Q: What chemical problem does the winged helix-turn-helix domain-containing protein from Rothia pose for a nanobody?

A: The site is mostly helical, with aromatic rings, leucines and methionine among polar groups. A binder must cover oily surface without burying polar atoms unpaired. Every structure and outcome here is computed, not measured.

Q: The target is: MSPEPVLSEPSPLPKLHEFMPAVLSYLSDGSVRTSKEIRSAVAEALGLSSRQLAAKLPSGRLVYADRTYWAYKYLEQWGAVKSPQHAHFVIMDKGRGLMVGMHYRRGGCQ

The starting nanobody, numbered sequentially rather than by an antibody scheme, is: EVQLQASGGGFVQPGGSLRLSCAASGSIRDLLVVGWFRQAPGKEREFVSAIFTGFPGLSYYADSVKGRFTISRDNSKNTVYLQMNSLRAEDTATYYCAPTDPINLRPAYDYWGQGTQVTVSS

Predicted structure:
């Protein structure tokens, strides 16, 4: 322990389940996008700072890139997106259905 | 359609423990995410914990229960468990388990399975 959490952590990046909405939003126009395009768009949408973009896992992999990867892989397992060819992704109807629920998440009250 | 049924509630003193069970009528792997929710009288339903059964597997907790509650699963019994330790009066609620939206951490449908009552009082 685990050390006591610092107020506001140091939890420098959003968690995996926070990356998933950004991935879906980027894919929402129905375009086929590459994994590289998704990573860049998600970083911009989440407003990641230079420090967050540079953060690395012990393996040396960039944290934000790894979380984006698992975000779209988890969405794929759910059936929210599909991969029509290697490293390309497109939104599916289940993904559009998940987006209906998203309108309650970001400060909207309904 | 896989149905979920919560059980294991009861009366317990503050500081005590309970283990809730969420039994599925089919494979819990097919649900991908199962969550626990609770609702106290006069309050809105709130998220408690979720277990993500996809690859990679993950568990997530509301801040109010972190360190006290542990979610787990037993695929051979098609059951998700919620181990609740260090219970407090404010944990008193009806607890529900449901197939869970991985994005919003809410029941995936307008799903309201049978709940199980947890009462923490001295």
């Amino acid at each position: 322990m685990s050390p006591e959490p610092v107020l506001s952590e140091p939890s420098p990046l959003p968690k995996l389940h926070e990356f998933m909405p950004a991935v879906l939003s980027y894919l929402s126009d129905g375009s086929v996008r590459t994994s590289k395009e998704i990573r860049s768009a998600v970083a911009e949408a989440l407003g990641l700072s230079s420090r967050q973009l540079a953060a690395k896992l012990p393996s040396g992999r960039l944290v934000y890139a790894d979380r984006t990867y698992w975000a779209y892989k988890y969405l794929e397992q759910w059936g929210a997106v599909k991969s029509p060819q290697h490293a390309h992704f497109v939104i599916m109807d289940k993904g559009r259905g998940l987006m209906v629920g998203m309108h309650y998440r970001r400060g909207g009250c309904q | 359609e896989v149905q979920l049924q919560a059980s294991g509630g009861g009366f317990v003193q503050p500081g005590g423990s309970l283990r809730l069970s969420c039994a599925a009528s089919g494979s819990i792997r097919d649900l991908l995410v199962v969550g626990w929710f609770r609702q106290a009288p006069g309050k809105e339903r709130e998220f408690v914990s979720a277990i993500f059964t996809g690859f990679p597997g993950l568990s997530y907790y509301a801040d109010s229960v972190k360190g006290r509650f542990t979610i787990s699963r037993d695929n051979s019994k098609n059951t998700v468990y919620l181990q609740m330790n260090s219970l407090r009066a404010e944990d008193t609620a009806t607890y529900y388990c449901a197939p869970t939206d991985p994005i919003n951490l809410r029941p995936a449908y307008d799903y309201w399975g049978q709940g199980t009552q947890v009462t923490v009082s001295s």

Each mutant is compared with the parent, the best design so far. Does F55→L + P56→G + I103→L + N104→F raise, lower or preserve binding?

A: It lowers predicted binding. In the parent's CDR2, F55 and P56 lie against target W70. In CDR3, I103 nestles among target M20, P21, L98 and M102, and N104 meets target G101. The mutant has no reliable placement, and with both loops altered, no single replacement takes the blame.

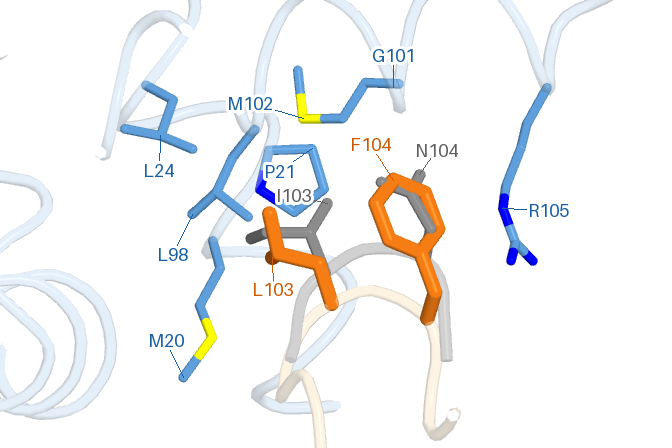
I103→L + N104→F near target M20, L98 and G101, with old side chains gray, new ones orange and target residues blue. Only one of the repeated predictions is pictured each time, with dashes for its possible hydrogen bonds; some don't hold up in repeat predictions, and the text doesn't count them.

Q: Might G54→R + I103→S bind more poorly?

A: Yes, poorer binding is expected, with the pose uncertain. Binder G54 hydrogen-bonds through its backbone to target Y74, and arginine may crowd that approach. Serine probably covers the oily patch around 103 poorly.

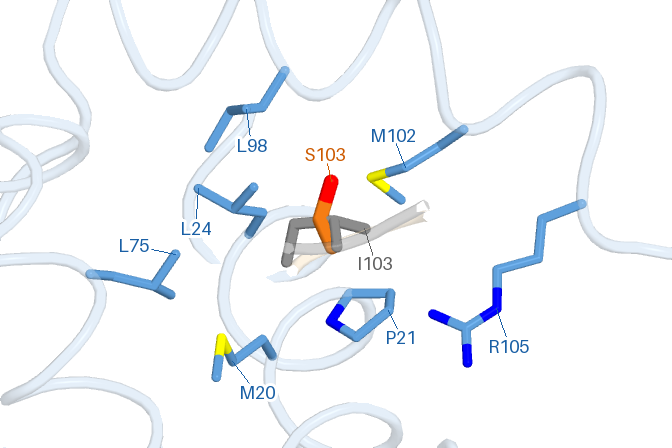
I103→S, laid onto the parent's pose, near target M20, L98 and M102.

Q: Suppose someone swaps in P56→V + P102→E. An upgrade?

A: No, a predicted downgrade, without a dependable pose. The binder's prolines rest on aromatic rings, P56 on target W70 and Y74, and P102 on target W78. Losing them may loosen both loops, while glutamate brings charge to a nonpolar contact.

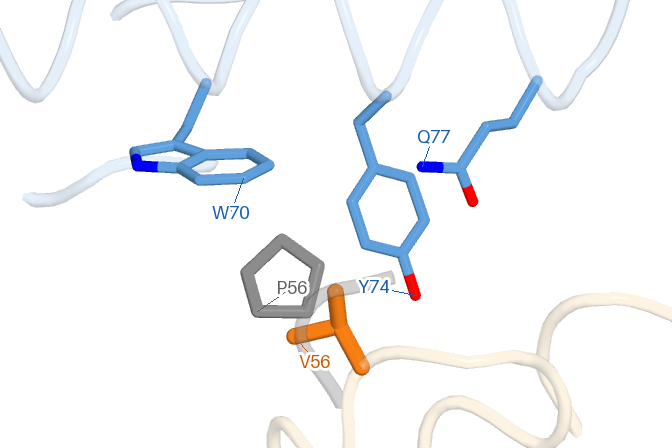
P56→V, laid onto the parent's pose, near target W70 and Y74.

Q: Which way does P56→G + T100→R + N104→S + R106→K move binding?

A: Downward, by prediction. Glycine removes the ring facing target W70 and Y74. In CDR3, T100 grazes target W78, N104 meets target G101, and R106 leans on target Y104. The mutant's placement is too uncertain to show which change matters.

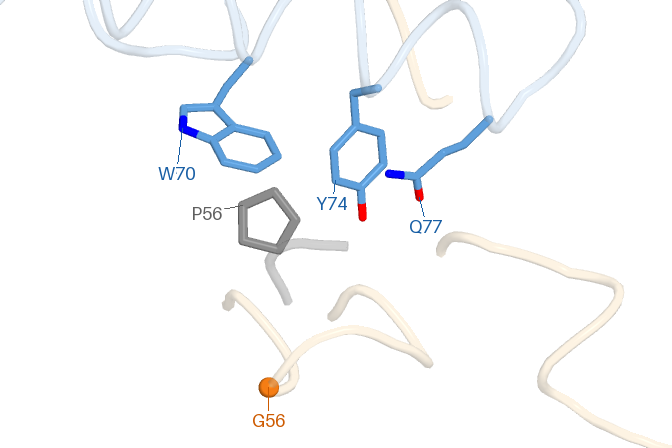
P56→G, laid onto the parent's pose, near target W70 and Y74.

Q: Might L31→V + P102→W bind less well?

A: Yes, it is expected to, and no clear pose emerges. L31 in CDR1 only brushes target W78, whereas P102 sits against it. Tryptophan may be too bulky for proline's space.

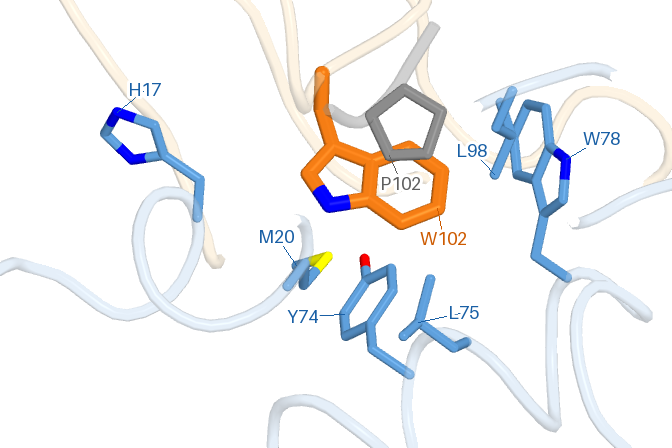
P102→W, laid onto the parent's pose, near target M20, Y74 and W78.

Q: Would F52→W + P102→R be an upgrade?

A: No, a computed downgrade, with no trustworthy placement. F52 in CDR2 contacts target Y74, where a larger ring may not fit. Arginine could also disturb the compact contact with target W78.

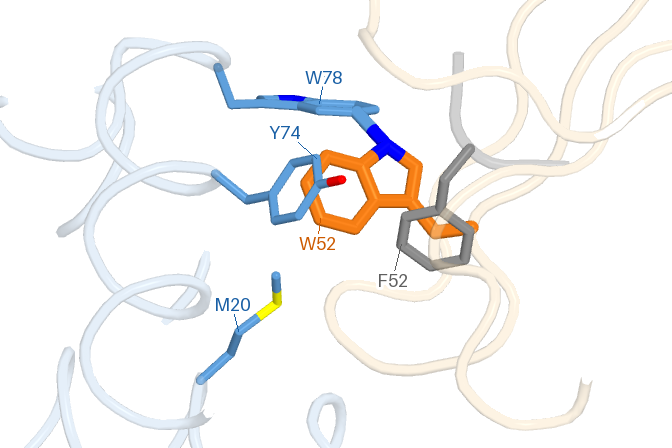
F52→W near target M20, Y74 and W78.

Q: What does F52→M + F55→L + I103→Q + N104→Y do to binding?

A: It lowers it in the prediction. The binder loses the rings facing target Y74 and W70, puts an amide by target L98 and M102, and adds bulk by target G101. Any of these could contribute, since the new contacts are unresolved.

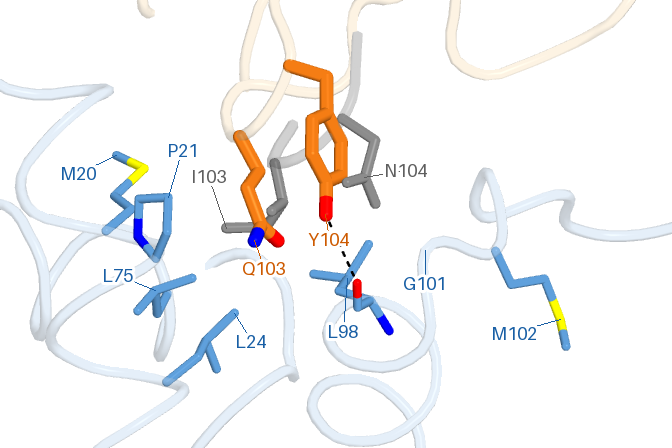
I103→Q + N104→Y near target M20, L98, G101 and M102.

Q: Might L32→I + I103→V bind more poorly?

A: No; it should bind far better, and it becomes the parent. I32 in CDR1 keeps leucine's contact with target W78 and adds Q77. V103 retains target M20, L98 and M102 but gives up P21 and a backbone hydrogen bond to target R105. Binder N104 now hydrogen-bonds to the backbone of target L98. The shorter valine may let CDR3 settle, though neither replacement is tested alone.

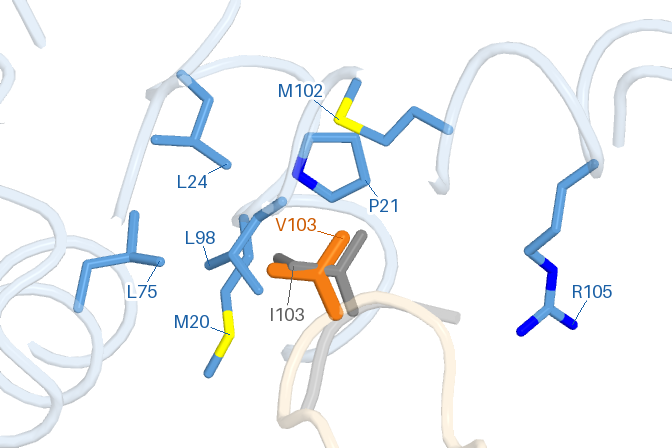
I103→V near target M20, L98 and M102.

Q: Suppose F55→V + S59→T + N104→T + L105→E goes in. An upgrade?

A: No, a large predicted downgrade, with no credible pose. Binder S59 and L105 have no lasting contacts to lose. Valine removes the ring against target W70, however, and threonine may not reach the backbone of target L98 and M102 as N104 does.

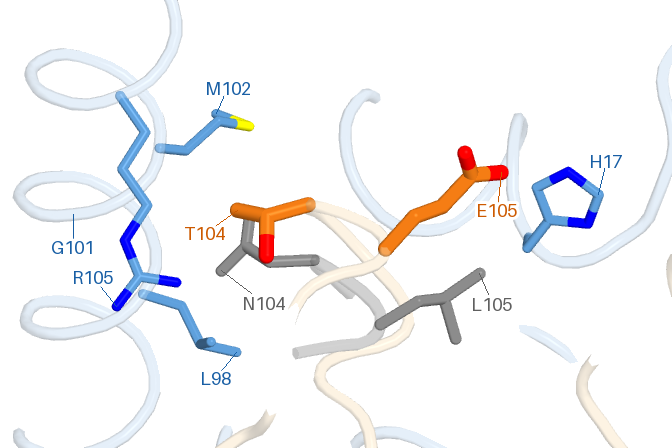
N104→T + L105→E near target H17, L98 and M102.

Q: Does P56→I + S59→A + V103→W + N104→L raise, lower or preserve binding?

A: It sharply lowers predicted binding and leaves the placement uncertain. Tryptophan may overfill valine's niche by target L98, and leucine's side chain cannot make asparagine's hydrogen bonds. The binder also loses proline's contact with target W70 and Y74.

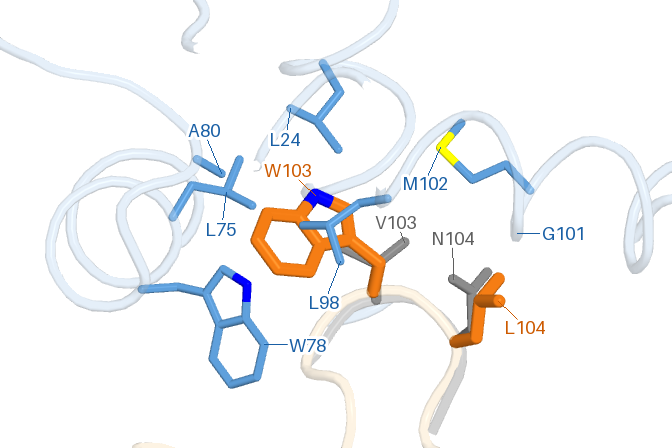
V103→W + N104→L, laid onto the parent's pose, near target L98, G101 and M102.

Q: Might G54→A + F55→G + D101→N + V103→L bind worse?

A: Yes, much poorer binding is expected, without a settled pose. Binder G54 only skims target Y74 and Q77, but glycine at 55 strips away the ring against target W70. D101 and V103 both touch target L98, so changing their charge and shape may spoil that fit.

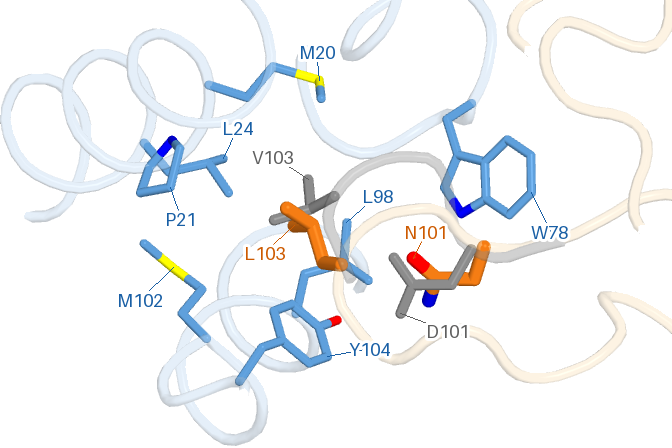
V103→L + D101→N near target M20, W78 and L98.

Q: Would swapping in I32→L + F55→G + V103→L + R106→G be an upgrade?

A: No, a steep computed downgrade, with the placement unresolved. Binder R106 is peripheral by now, but I32 meets target Q77 and W78, and V103 meets target M20. Leucine branches farther from the backbone than either and may fit differently, while the added glycines could slacken the loops.

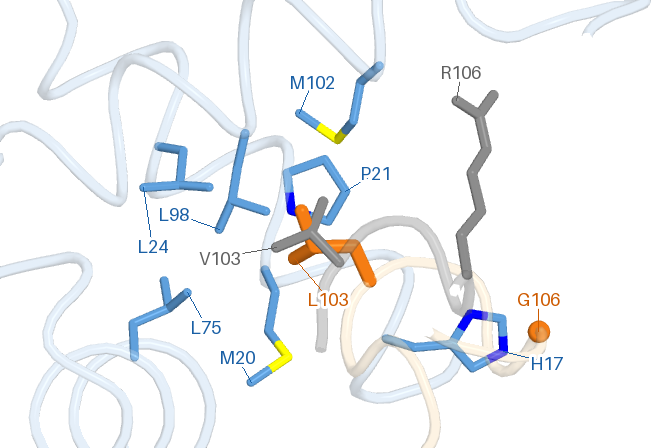
V103→L + R106→G near target M20, L98 and M102.

Q: Which way does I32→L + N104→L move binding?

A: Far downward, by prediction. Binder L32 still touches target Q77 and W78 and adds Y74, while binder Y60 and L105 pick up target K15 and H17, respectively. But L104 leaves the interface, forfeiting the hydrogen bonds to the backbone of target L98 and M102. That loss is the likelier cause, suggesting that extra contact need not make up for paired polar groups.

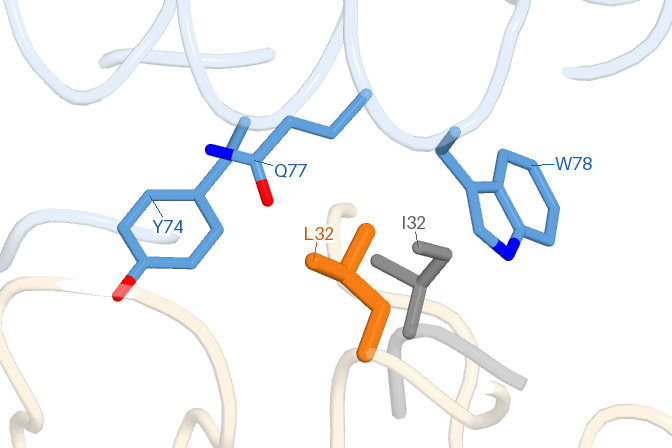
I32→L near target Y74, Q77 and W78.

Q: Might P56→R + T100→Y bind more poorly?

A: Yes, far poorer binding is expected, and the pose is unreliable. A flexible, charged arginine may not reproduce proline's fit against target W70 and Y74. Tyrosine adds bulk where threonine only grazes target W78.

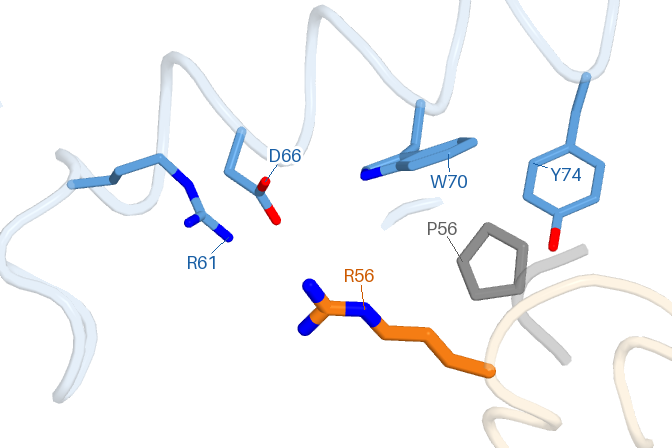
P56→R near target R61, D66, W70 and Y74.

Q: Suppose someone swaps in G57→S + L105→F. An upgrade?

A: Yes, a large predicted upgrade, and the new parent. F105 in CDR3 reaches target H17, which leucine does not steadily touch, plausibly pairing ring with ring. S57, like the glycine, only brushes target Y74. Yet that tyrosine gains contact with binder I32 and hydrogen bonds to the backbone of binder G54 and F55. Serine may steady CDR2, so either replacement could contribute.

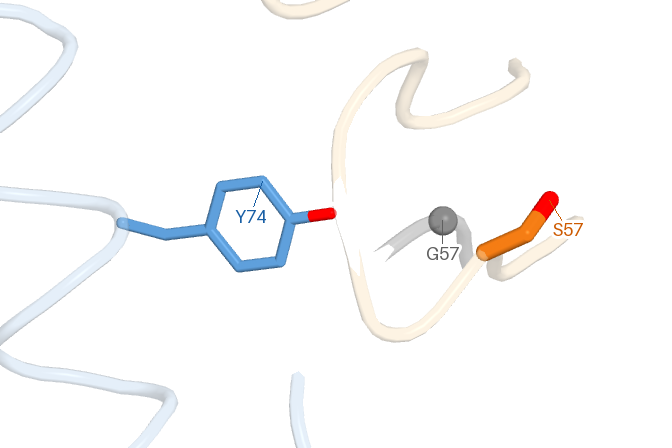
G57→S near target Y74.

Q: Does R29→N + D30→N + L31→K + L58→S raise, lower or preserve binding?

A: It raises predicted binding and is carried forward. The pose shifts, engaging a previously loose stretch of CDR1. N29 hydrogen-bonds to target Q77, N30 rests on target W70, and K31 lies along target K73 and Q77. S58 gives up leucine's contact with target L16, but binder F52 gains L16 and H17, and binder V33 gains target Y74. Meanwhile, binder I32 leaves target Y74 and W78, and binder F55 leaves target W70. The benefit may come from the rearrangement as a whole.

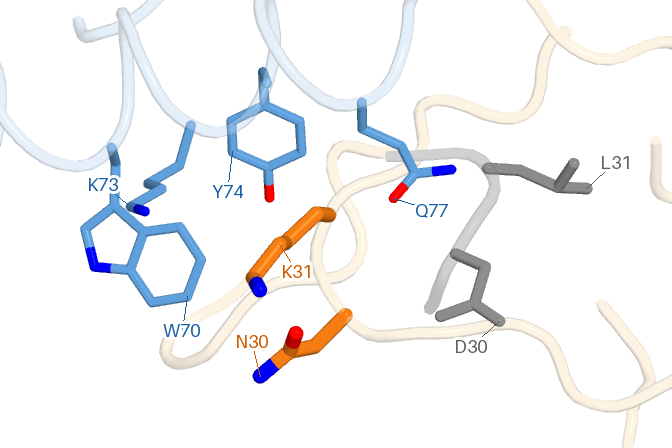
L31→K + D30→N, with the old binder laid onto the new pose, near target W70, K73 and Q77.

Q: Which design is best overall?

A: That last mutant, which has a confidently modelled interface and is predicted to bind far better than the start: EVQLQASGGGFVQPGGSLRLSCAASGSINNKIVVGWFRQAPGKEREFVSAIFTGFPSSSYYADSVKGRFTISRDNSKNTVYLQMNSLRAEDTATYYCAPTDPVNFRPAYDYWGQGTQVTVSS

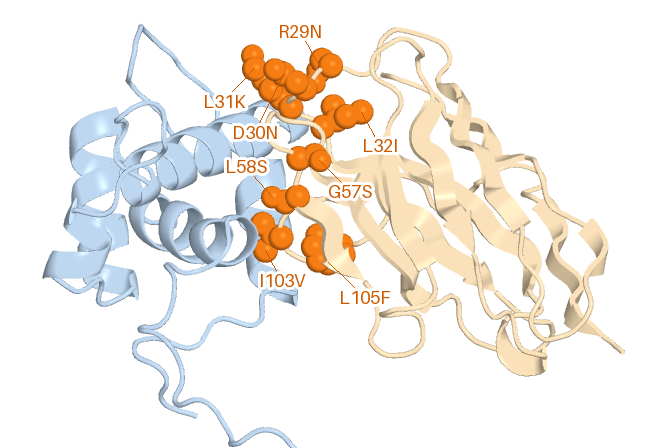
The whole final complex, target pale blue and binder pale orange, with side chains that differ from the start as orange spheres.

Q: What does this target want from a binder?

A: The predictions favor compact nonpolar side chains in CDR3, with P102 against target M20, Y74 and W78, and V103 among target M20, L98 and M102. Beside them, they favor an amide at binder 104 to hydrogen-bond to the backbone of target L98, and an aromatic ring at binder 105 against target H17.

In CDR2, they favor F52 across target L16, H17, M20 and Y74, with the backbone of binder T53 and G54 hydrogen-bonding to Y74. Framework Y60 covers target K15 and H17. In CDR1, asparagines at 29 and 30, lysine at 31 and isoleucine at 32 suit the edge formed by target W70, K73 and Q77.

They disfavor mutants that replace either proline at binder 56 or 102, put bulky or polar side chains at 103, or remove the amide at 104. Because the replacements always come in groups, these preferences are inferences from combinations.